# Tuning a nanobody against a DUF4286 family protein

Our target is a DUF4286 family protein from Betaproteobacteria: MKKFNFVVWSNPQPGTEEEYNAWYTNQHLADVLKVPGFVAAQRFKLAQAESALPGRYLAIYEMETDDPEAALAELFRRSGTAEMPLNAALDMNTISTALFAAITDKVAGGATTDLVSTKTSR

Our starting binder is a nanobody: QVQLVESGGGLVQAGGSLRLSCAASGFTTRILTMHWYRQAPGKEREWVAAIAVGNDETHYADSVKGRFTISRDNAKNTVYLQMNSLKPEDTAVYYCNVHSLSPRLSVESYWGQGTQVTVSA

Computed backbone of the complex, before any changes:
Amino acid sequence: MKKFNFVVWSNPQPGTEEEYNAWYTNQHLADVLKVPGFVAAQRFKLAQAESALPGRYLAIYEMETDDPEAALAELFRRSGTAEMPLNAALDMNTISTALFAAITDKVAGGATTDLVSTKTSR
Amino acid sequence: QVQLVESGGGLVQAGGSLRLSCAASGFTTRILTMHWYRQAPGKEREWVAAIAVGNDETHYADSVKGRFTISRDNAKNTVYLQMNSLKPEDTAVYYCNVHSLSPRLSVESYWGQGTQVTVSA
């Protein structure tokens, strides 16, 4: 199966940050991971004082599927239904999303590509 | 064609009440959330209230909590804003804002033309 990241930038409506985060973390991630092809999720909060990006929160969903468009279609079919309730604290006017195809395996920090040591002297 | 028609604005004395309506039609996909925003002259548009269509969960801006109530009629795709204890500071054009899915599987945002609310001292 092919690997992708589905990336979502979003913000809460003013004054609703606690409710937005509680819903997103405690309910929404699990609902998304029930969609076939979605295998892991992690949420992030902007750690810098300034950003040109539209969202202060980021969700990264790891996908493993041969048909990412069908997986996203199923995600969107569920959105706003009993299977995947949305929270009105989410500011839908500021959501940005993107789908990225993996072009490498994960490369661990501190790892280097060592050439196979030659066993012969020069 | 997506259409949003606001109604119910007008002139009212401070302490009075108004009920705004926004009838949403022409959507071919599921409506996700419905909102009210407002804009006073010379100011940025500000969020007022929101309702999630799936479960009717609501949120309000601090400036209107306890005075305004958002609700909707599930059968008619209509969202309401009951505005009580109105203050001159509530004077603004009120906009309906509705989010749905597009045929391209993205979230679409639609805005009404607005209805004027004027609260006299």
């Amino acid at each position: 199966m092919k690997k992708f990241n589905f990336v979502v930038w979003s913000n809460p409506q003013p004054g609703t940050e606690e409710e937005y985060n509680a819903w997103y973390t405690n309910q929404h991630l699990a609902d998304v991971l029930k969609v076939p092809g979605f295998v892991a999720a992690q949420r992030f909060k902007l750690a810098q004082a300034e950003s040109a990006l539209p969202g202060r929160y980021l969700a990264i969903y790891e996908m493993e599927t041969d048909d990412p468009e069908a997986a996203l279609a199923e995600l969107f079919r569920r959105s706003g239904t009993a299977e995947m309730p949305l929270n009105a604290a989410l500011d839908m006017n500021t959501i940005s999303t993107a789908l990225f195809a993996a072009i490498t395996d994960k490369v661990a920090g501190g790892a280097t590509t060592d050439l196979v040591s030659t066993k012969t002297s020069r | 064609q997506v259409q949003l028609v606001e109604s119910g604005g007008g002139l009212v004395q401070a302490g009075g009440s108004l009920r705004l309506s926004c009838a949403a039609s022409g959507f071919t996909t599921r409506i996700l959330t419905m909102h009210w925003y407002r804009q006073a002259p010379g100011k940025e548009r500000e969020w007022v209230a929101a309702i999630a269509v799936g479960n009717d969960e609501t949120h309000y801006a601090d400036s209107v909590k306890g005075r305004f109530t958002i609700s909707r009629d599930n059968a008619k795709n209509t969202v309401y804003l009951q505005m009580n204890s109105l203050k001159p500071e509530d004077t603004a054009v009120y906009y309906c804002n509705v989010h749905s899915l597009s045929p391209r599987l993205s979230v679409e945002s639609y805005w009404g033309q607005g209805t004027q609310v004027t609260v006299s001292a």

The site combines a helical patch around the target's Phe76 with loops around Gln13 and from Ser79 to Asn93. Residues are numbered sequentially along each chain, without an antibody numbering scheme, and every mutation is in the binder. All the structures and binding effects we discuss are computed, not measured.

## 1. A52F/N55D

We begin in CDR2, where Ala52 rests against the target's Ala88 and Asn55 grazes its Pro85 and Leu86. Predicted binding for A52F/N55D is far weaker than for the starting design. No reliable complex emerges. The ring may be too bulky, but we cannot separate its effect from the new charge.

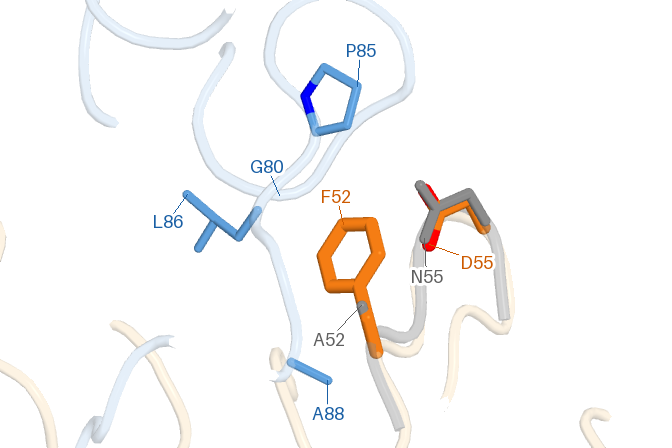
A52F/N55D near the target's Pro85, Leu86 and Ala88, with old side chains gray, new ones orange and target residues blue. Throughout, dashed lines are the polar contacts of just the one model drawn; the discussion ignores those that don't recur across predictions.

## 2. A52V

Now Ala52, next to the target's Ala88, grows only to valine. The A52V variant is a drop, predicted to bind worse. The nanobody adopts a different pose, with Val52 against the target's Arg77, suggesting that even a small branch fits the original arrangement poorly.

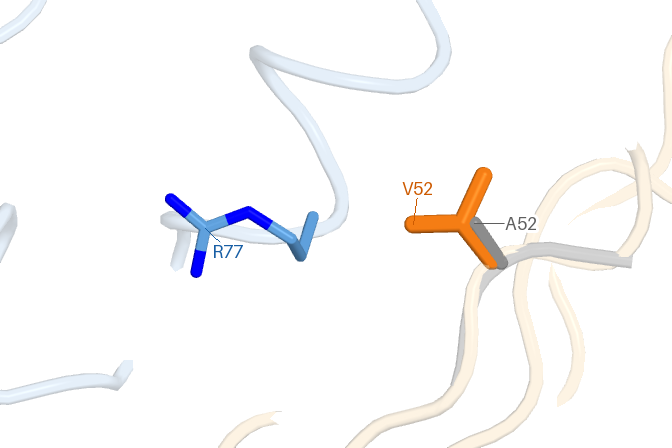
A52V and the target's Arg77, with the old binder overlaid on the new pose.

## 3. A50M/A52W

Both of these CDR2 alanines touch the target's Ala88. With A50M/A52W, the modelled interaction is severely undermined. The prediction settles on no trustworthy pose, plausibly because two large side chains compete for space suited to methyl groups.

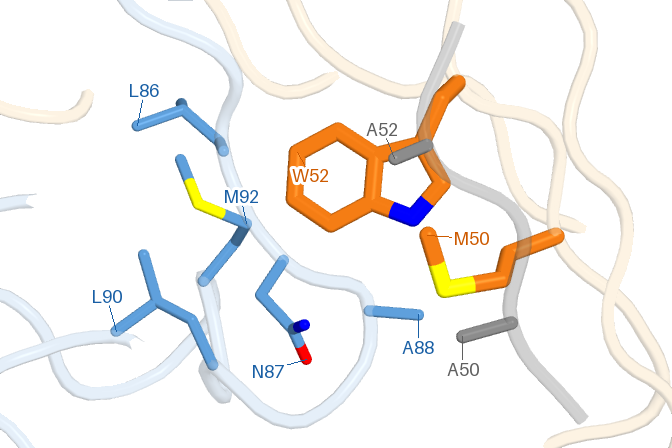
A50M/A52W beside the target's Leu86, Asn87, Ala88 and Met92.

## 4. A50M/L101A

Here we lengthen Ala50, against the target's Ala88, and shorten CDR3's Leu101, against its Phe76. Binding is computed to be far weaker than that of the running best. The placement is again uncertain, and either crowding or lost hydrophobic contact could be responsible.

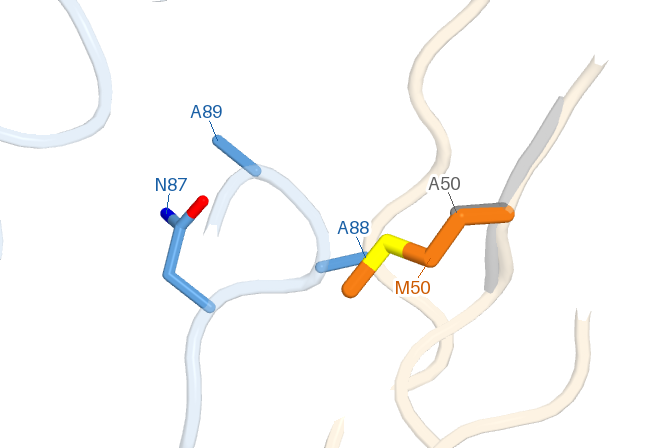
A50M overlaid on the earlier pose, near the target's Asn87, Ala88 and Ala89.

## 5. N97Y/L105D

In CDR3, Asn97 hydrogen-bonds to the target's Asn93, while Leu105 lies against its Ala73 and Phe76. We drop N97Y/L105D, which is predicted to bind far worse. There is no dependable structure to inspect, but replacing a compact hydrogen-bond partner and putting charge on a hydrophobic patch could both be costly.

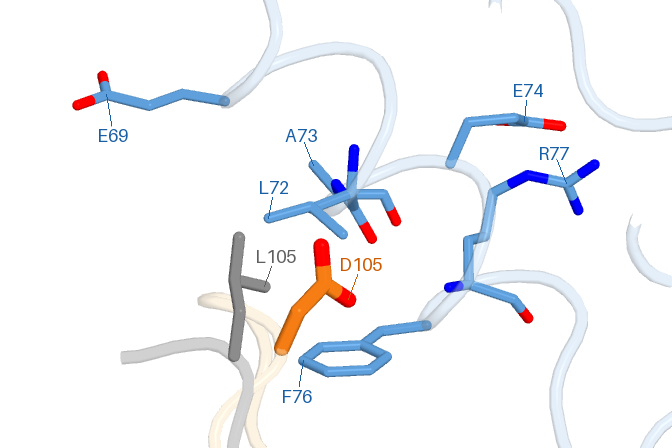
L105D overlaid on the earlier pose, near the target's Leu72, Ala73 and Phe76.

## 6. A52M

We return to Ala52, beside the target's Ala88, with flexible methionine. A52M greatly undermines the predicted interaction. No convincing pose forms, so flexibility apparently cannot make up for size.

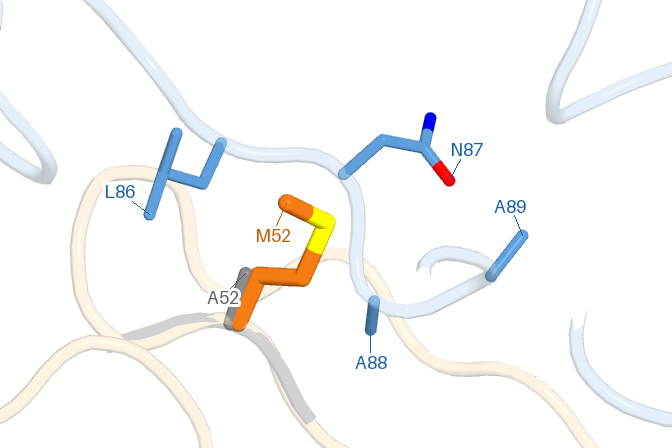
A52M overlaid on the earlier pose, beside the target's Leu86 through Ala89.

## 7. L32M/A50G

Leu32 in CDR1 contacts the target's Leu86 and Met92, and Ala50 contacts its Ala88. Predicted binding for L32M/A50G is stronger, making this our running best.

Met32 keeps both partners and adds the target's Ser79, while Gly50 only brushes Ala88. The binder's His35 now meets Ala88, Thr33 meets Met92 and Ala52 meets Asn87, although Leu105 leaves Ala73. Removing a methyl may let the target loop settle better, but this pair alone cannot assign the credit.

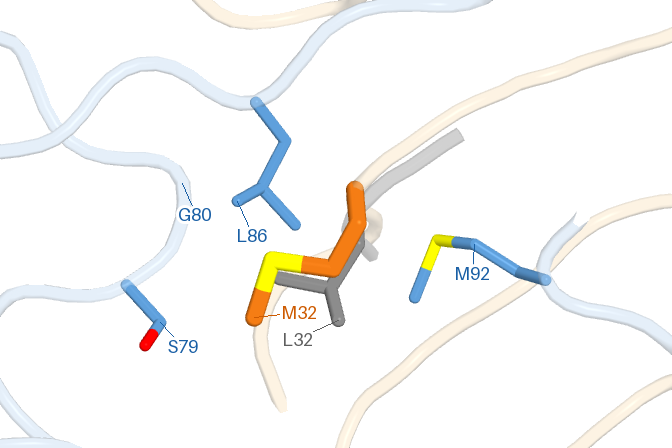
L32M among the target's Ser79, Gly80, Leu86 and Met92.

## 8. G50A/S106R

Gly50 skims the target's Ala88, and Ser106 in CDR3 has no lasting partner. G50A/S106R is a drop, with worse predicted binding. Arg106 finds no steady partner either. The binder's Ala50 and Ala52 regain Ala88, and His59 regains Thr16, while His35 trades Ala88 for a hydrogen bond to Gln13. More contacts need not mean a better fit.

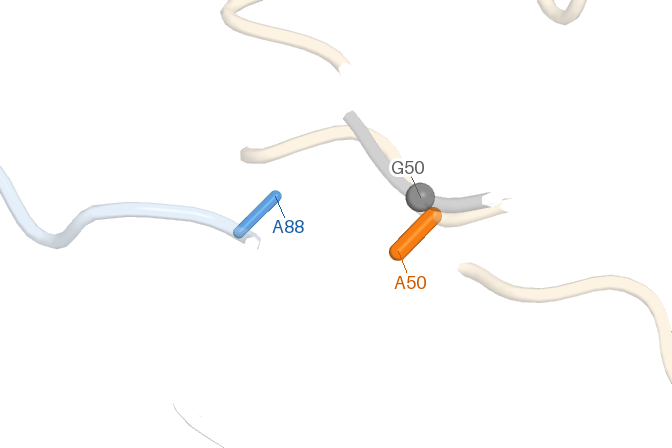
G50A beside the target's Ala88.

## 9. P103D/S109D

Two CDR3 residues become aspartate: Pro103, which touches the target's Phe76, and Ser109, which hydrogen-bonds to its Asn93. P103D/S109D sharply undermines the modelled interaction. Both aspartates hardly reach those partners, and the binder's Tyr37 and Asn97 also lose their bonds to Asn93. Disruption of this polar network is a likely contributor, though losing proline's rigidity may matter too.

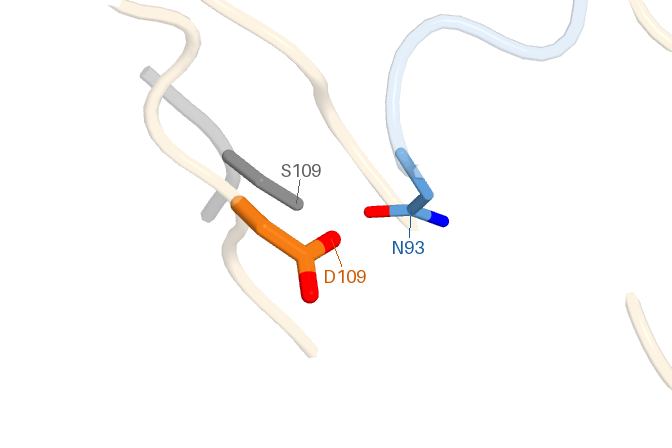
S109D beside the target's Asn93.

## 10. G50A

This time Gly50, just grazing the target's Ala88, changes alone. Computed binding is far weaker than that of the running best. Ala50 takes up Ala88, the binder's His35 switches from Ala88 to Gln13, and Ala52 loses Asn87. One methyl seems enough to unseat the loop. The contacts do not explain why the loss was milder alongside S106R.

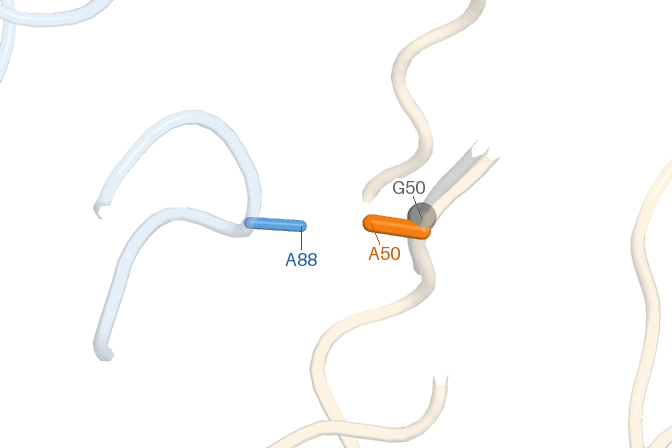
G50A next to the target's Ala88.

## 11. L105Y/S109L

Leu105 now lies against the target's Leu72 and Phe76, and Ser109 hydrogen-bonds to its Asn93. We drop L105Y/S109L for far worse predicted binding. Tyr105 contacts Ala73 and Phe76. Leu109 touches Asn93 but has no side-chain hydroxyl to bond with it, and the binder's His99 loses Asn93 too. Weakening that polar anchor may contribute, as may the larger ring.

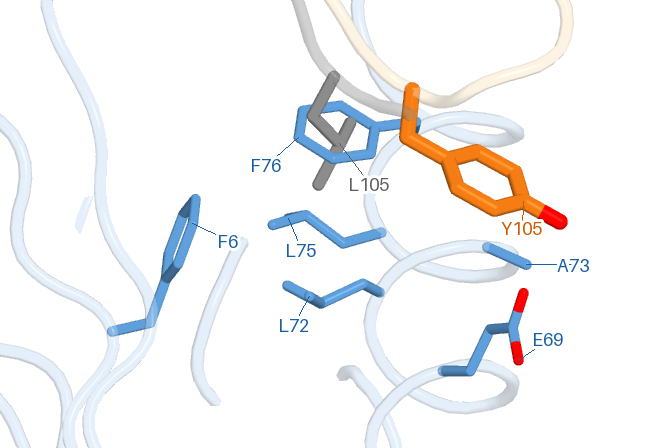
L105Y near the target's Leu72, Ala73 and Phe76.

## 12. A52V

We retest valine with Gly50 in place and Ala52 touching the target's Asn87. A52V strongly undermines the predicted interaction. Val52 reaches Leu86, Asn87 and Ala88, but the binder's His35 loses Ala88 and Arg30 loses Thr81. The branch probably acts as a wedge.

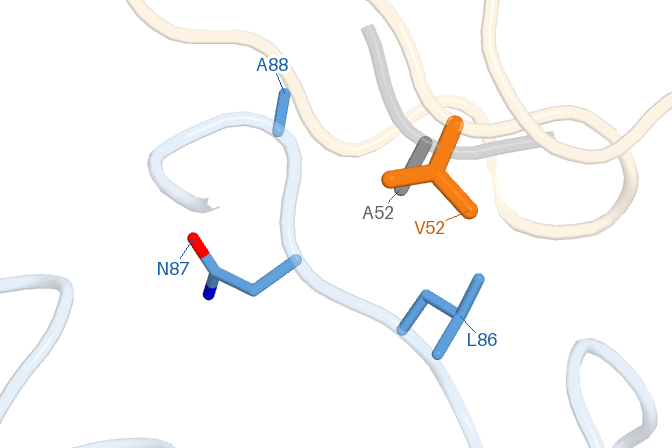
A52V against the target's Leu86, Asn87 and Ala88.

## 13. G50F

Gly50, lightly touching the target's Ala88, receives an aromatic ring. Modelled binding for G50F is far weaker than that of the running best. No credible complex results, as we might expect where even alanine seems too large.

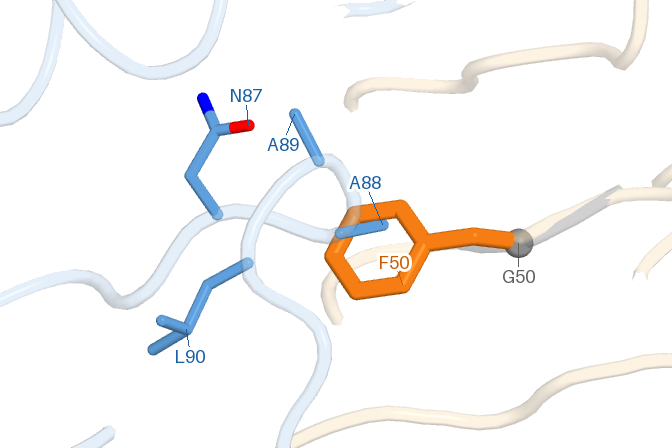
G50F overlaid on the earlier pose, near the target's Asn87 through Leu90.

## 14. M32L

Met32, contacting the target's Ser79, Leu86 and Met92, reverts to leucine. M32L is a keeper, predicted to bind better, and becomes the running best. Leu32 gives up Ser79 but holds the hydrophobic pair, and the binder's Leu105 recovers Ala73. Leucine's less flexible shape may suit this patch. Only A50G now separates us from the start, so the earlier gain traces to glycine.

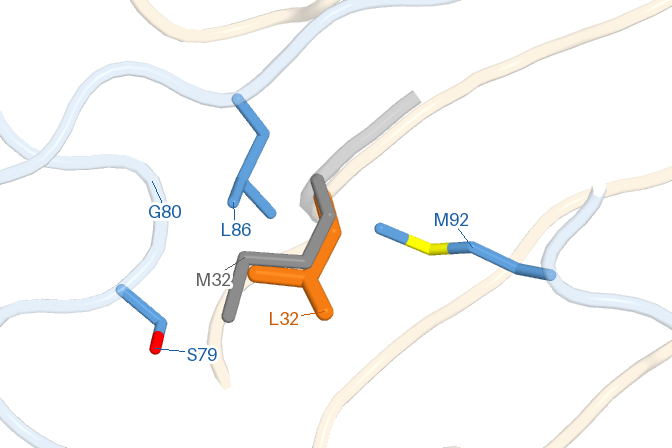
M32L among the target's Ser79, Gly80, Leu86 and Met92.

## 15. H35S/G50Y

His35 in CDR1 rests on the target's Ala88, which Gly50 only skirts. With H35S/G50Y, the computed interaction is badly undermined. The pose cannot be trusted. Shrinking the histidine apparently does not make room for tyrosine, and it may sacrifice a useful contact.

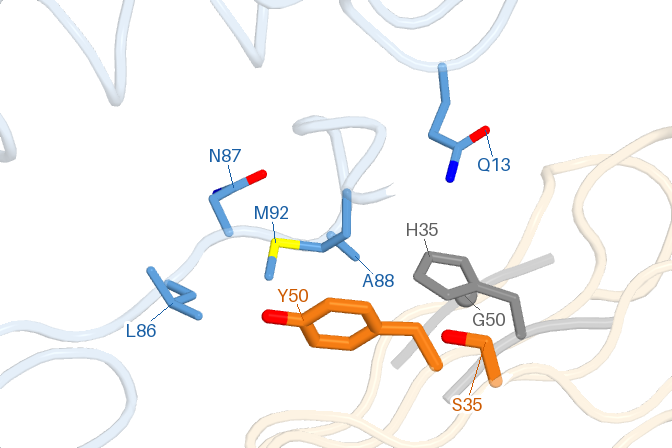
H35S/G50Y near the target's Gln13, Asn87, Ala88 and Met92.

## 16. G54Y/L101V

Gly54 in CDR2 just brushes the target's Gly80, while Leu101 contacts its Phe76. Predicted binding for G54Y/L101V is stronger, and we carry both mutations into the running best.

Tyr54 spreads across the target's Thr81, Ala82 and Pro85, and the binder's Thr33 gains Ala88. Val101 only grazes Phe76 and Ser79. Aromatic rings often sit well against proline, making the new surface an attractive explanation, but neither mutation is tested alone.

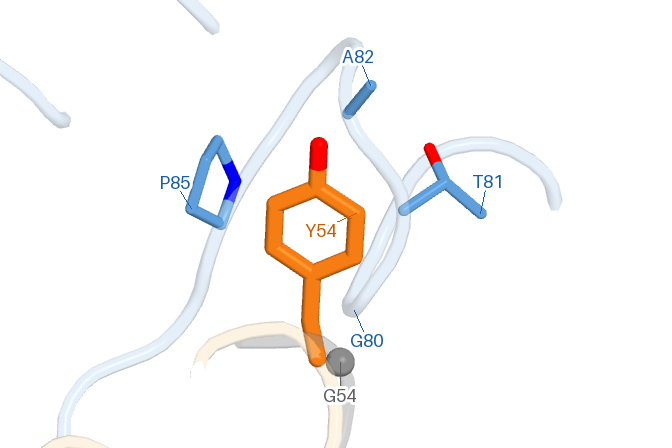
G54Y beside the target's Gly80, Thr81, Ala82 and Pro85.

## 17. L32I

Leu32, against the target's Leu86 and Met92, becomes its isomer. L32I is a drop, expected to bind worse. Ile32 keeps both partners, but neighboring Thr33 loses the target's Ala88. Branching closer to the backbone may disturb the local fit.

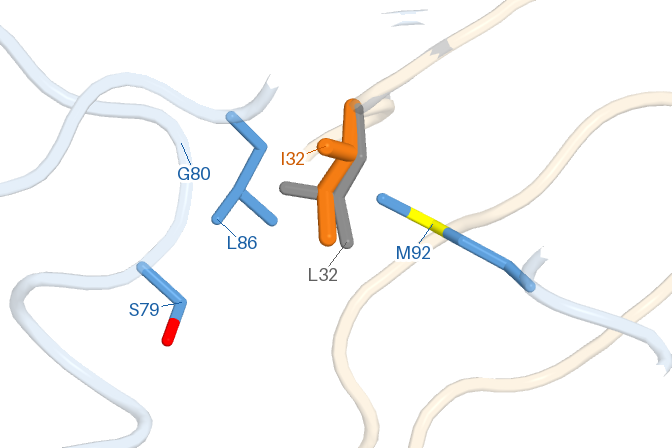
L32I among the target's Ser79, Gly80, Leu86 and Met92.

## 18. A52M

Ala52 now makes only glancing contact with the target's Leu86, Asn87 and Ala88. A52M heavily undermines the predicted interaction. Met52 presses against that stretch, but the binder's Arg30 loses Thr81, Thr33 loses Ala88 and Tyr54 loses Pro85. Its Glu57 also comes close to the target's like-charged Glu19. Filling this apparent gap seems to displace the surrounding contacts.

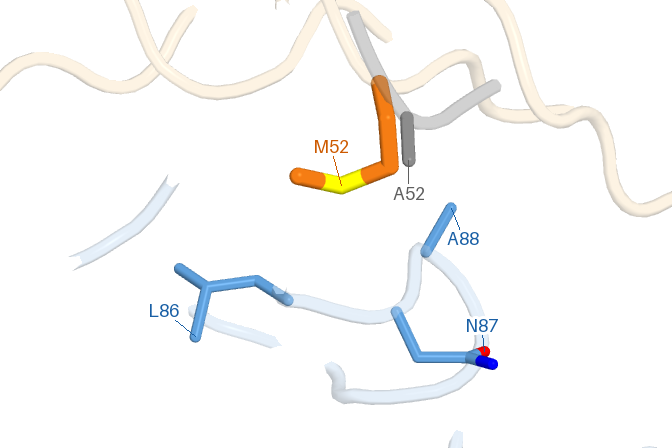
A52M against the target's Leu86, Asn87 and Ala88.

## What this target wants

Our best design is variant 16, carrying A50G/G54Y/L101V. It has a confidently modelled interface and is predicted to bind far better than the start.

Its sequence is: QVQLVESGGGLVQAGGSLRLSCAASGFTTRILTMHWYRQAPGKEREWVAGIAVYNDETHYADSVKGRFTISRDNAKNTVYLQMNSLKPEDTAVYYCNVHSVSPRLSVESYWGQGTQVTVSA

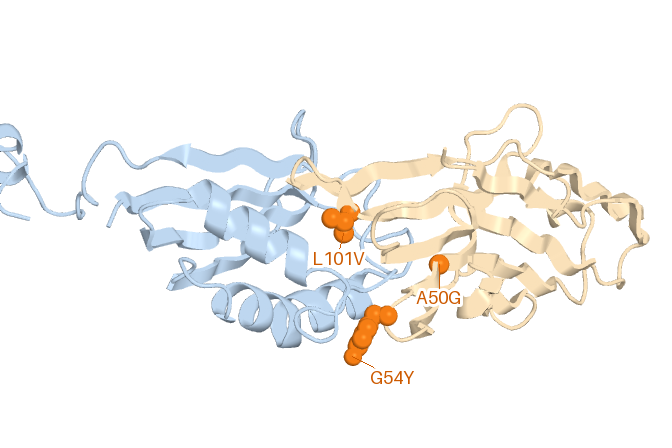
The final complex, with the target pale blue, the binder pale orange and side chains differing from the start as orange spheres.

The predictions favor leaving room for the target's loop around Ala88: glycine at binder position 50 and alanine at 52, with Thr33, His35 and His59 contacting the loop and Glu57 and His59 hydrogen-bonding to its Asn87. Bulk is accommodated at 54, where tyrosine, introduced together with Val101, covers the target's Thr81, Ala82 and Pro85.

On the hydrophobic patches, leucine at binder position 32 outperforms methionine and isoleucine against Leu86 and Met92. His99 and Val107 also meet Met92, and Leu105 covers Leu72, Ala73 and Phe76.

The modelled polar anchors are the binder's Tyr37, Asn97 and Ser109 around the target's Asn93, and Arg30 bonding to the backbone of Phe76, Arg77 and Ser79. Framework Trp47 covers the target's Gln13, Pro14 and Thr16.

Above all, the predictions argue against enlarging positions 50 and 52. On the weaker evidence of paired mutations, they also disfavor acidic residues facing Phe76 and replacing the hydrogen-bond partners of Asn93.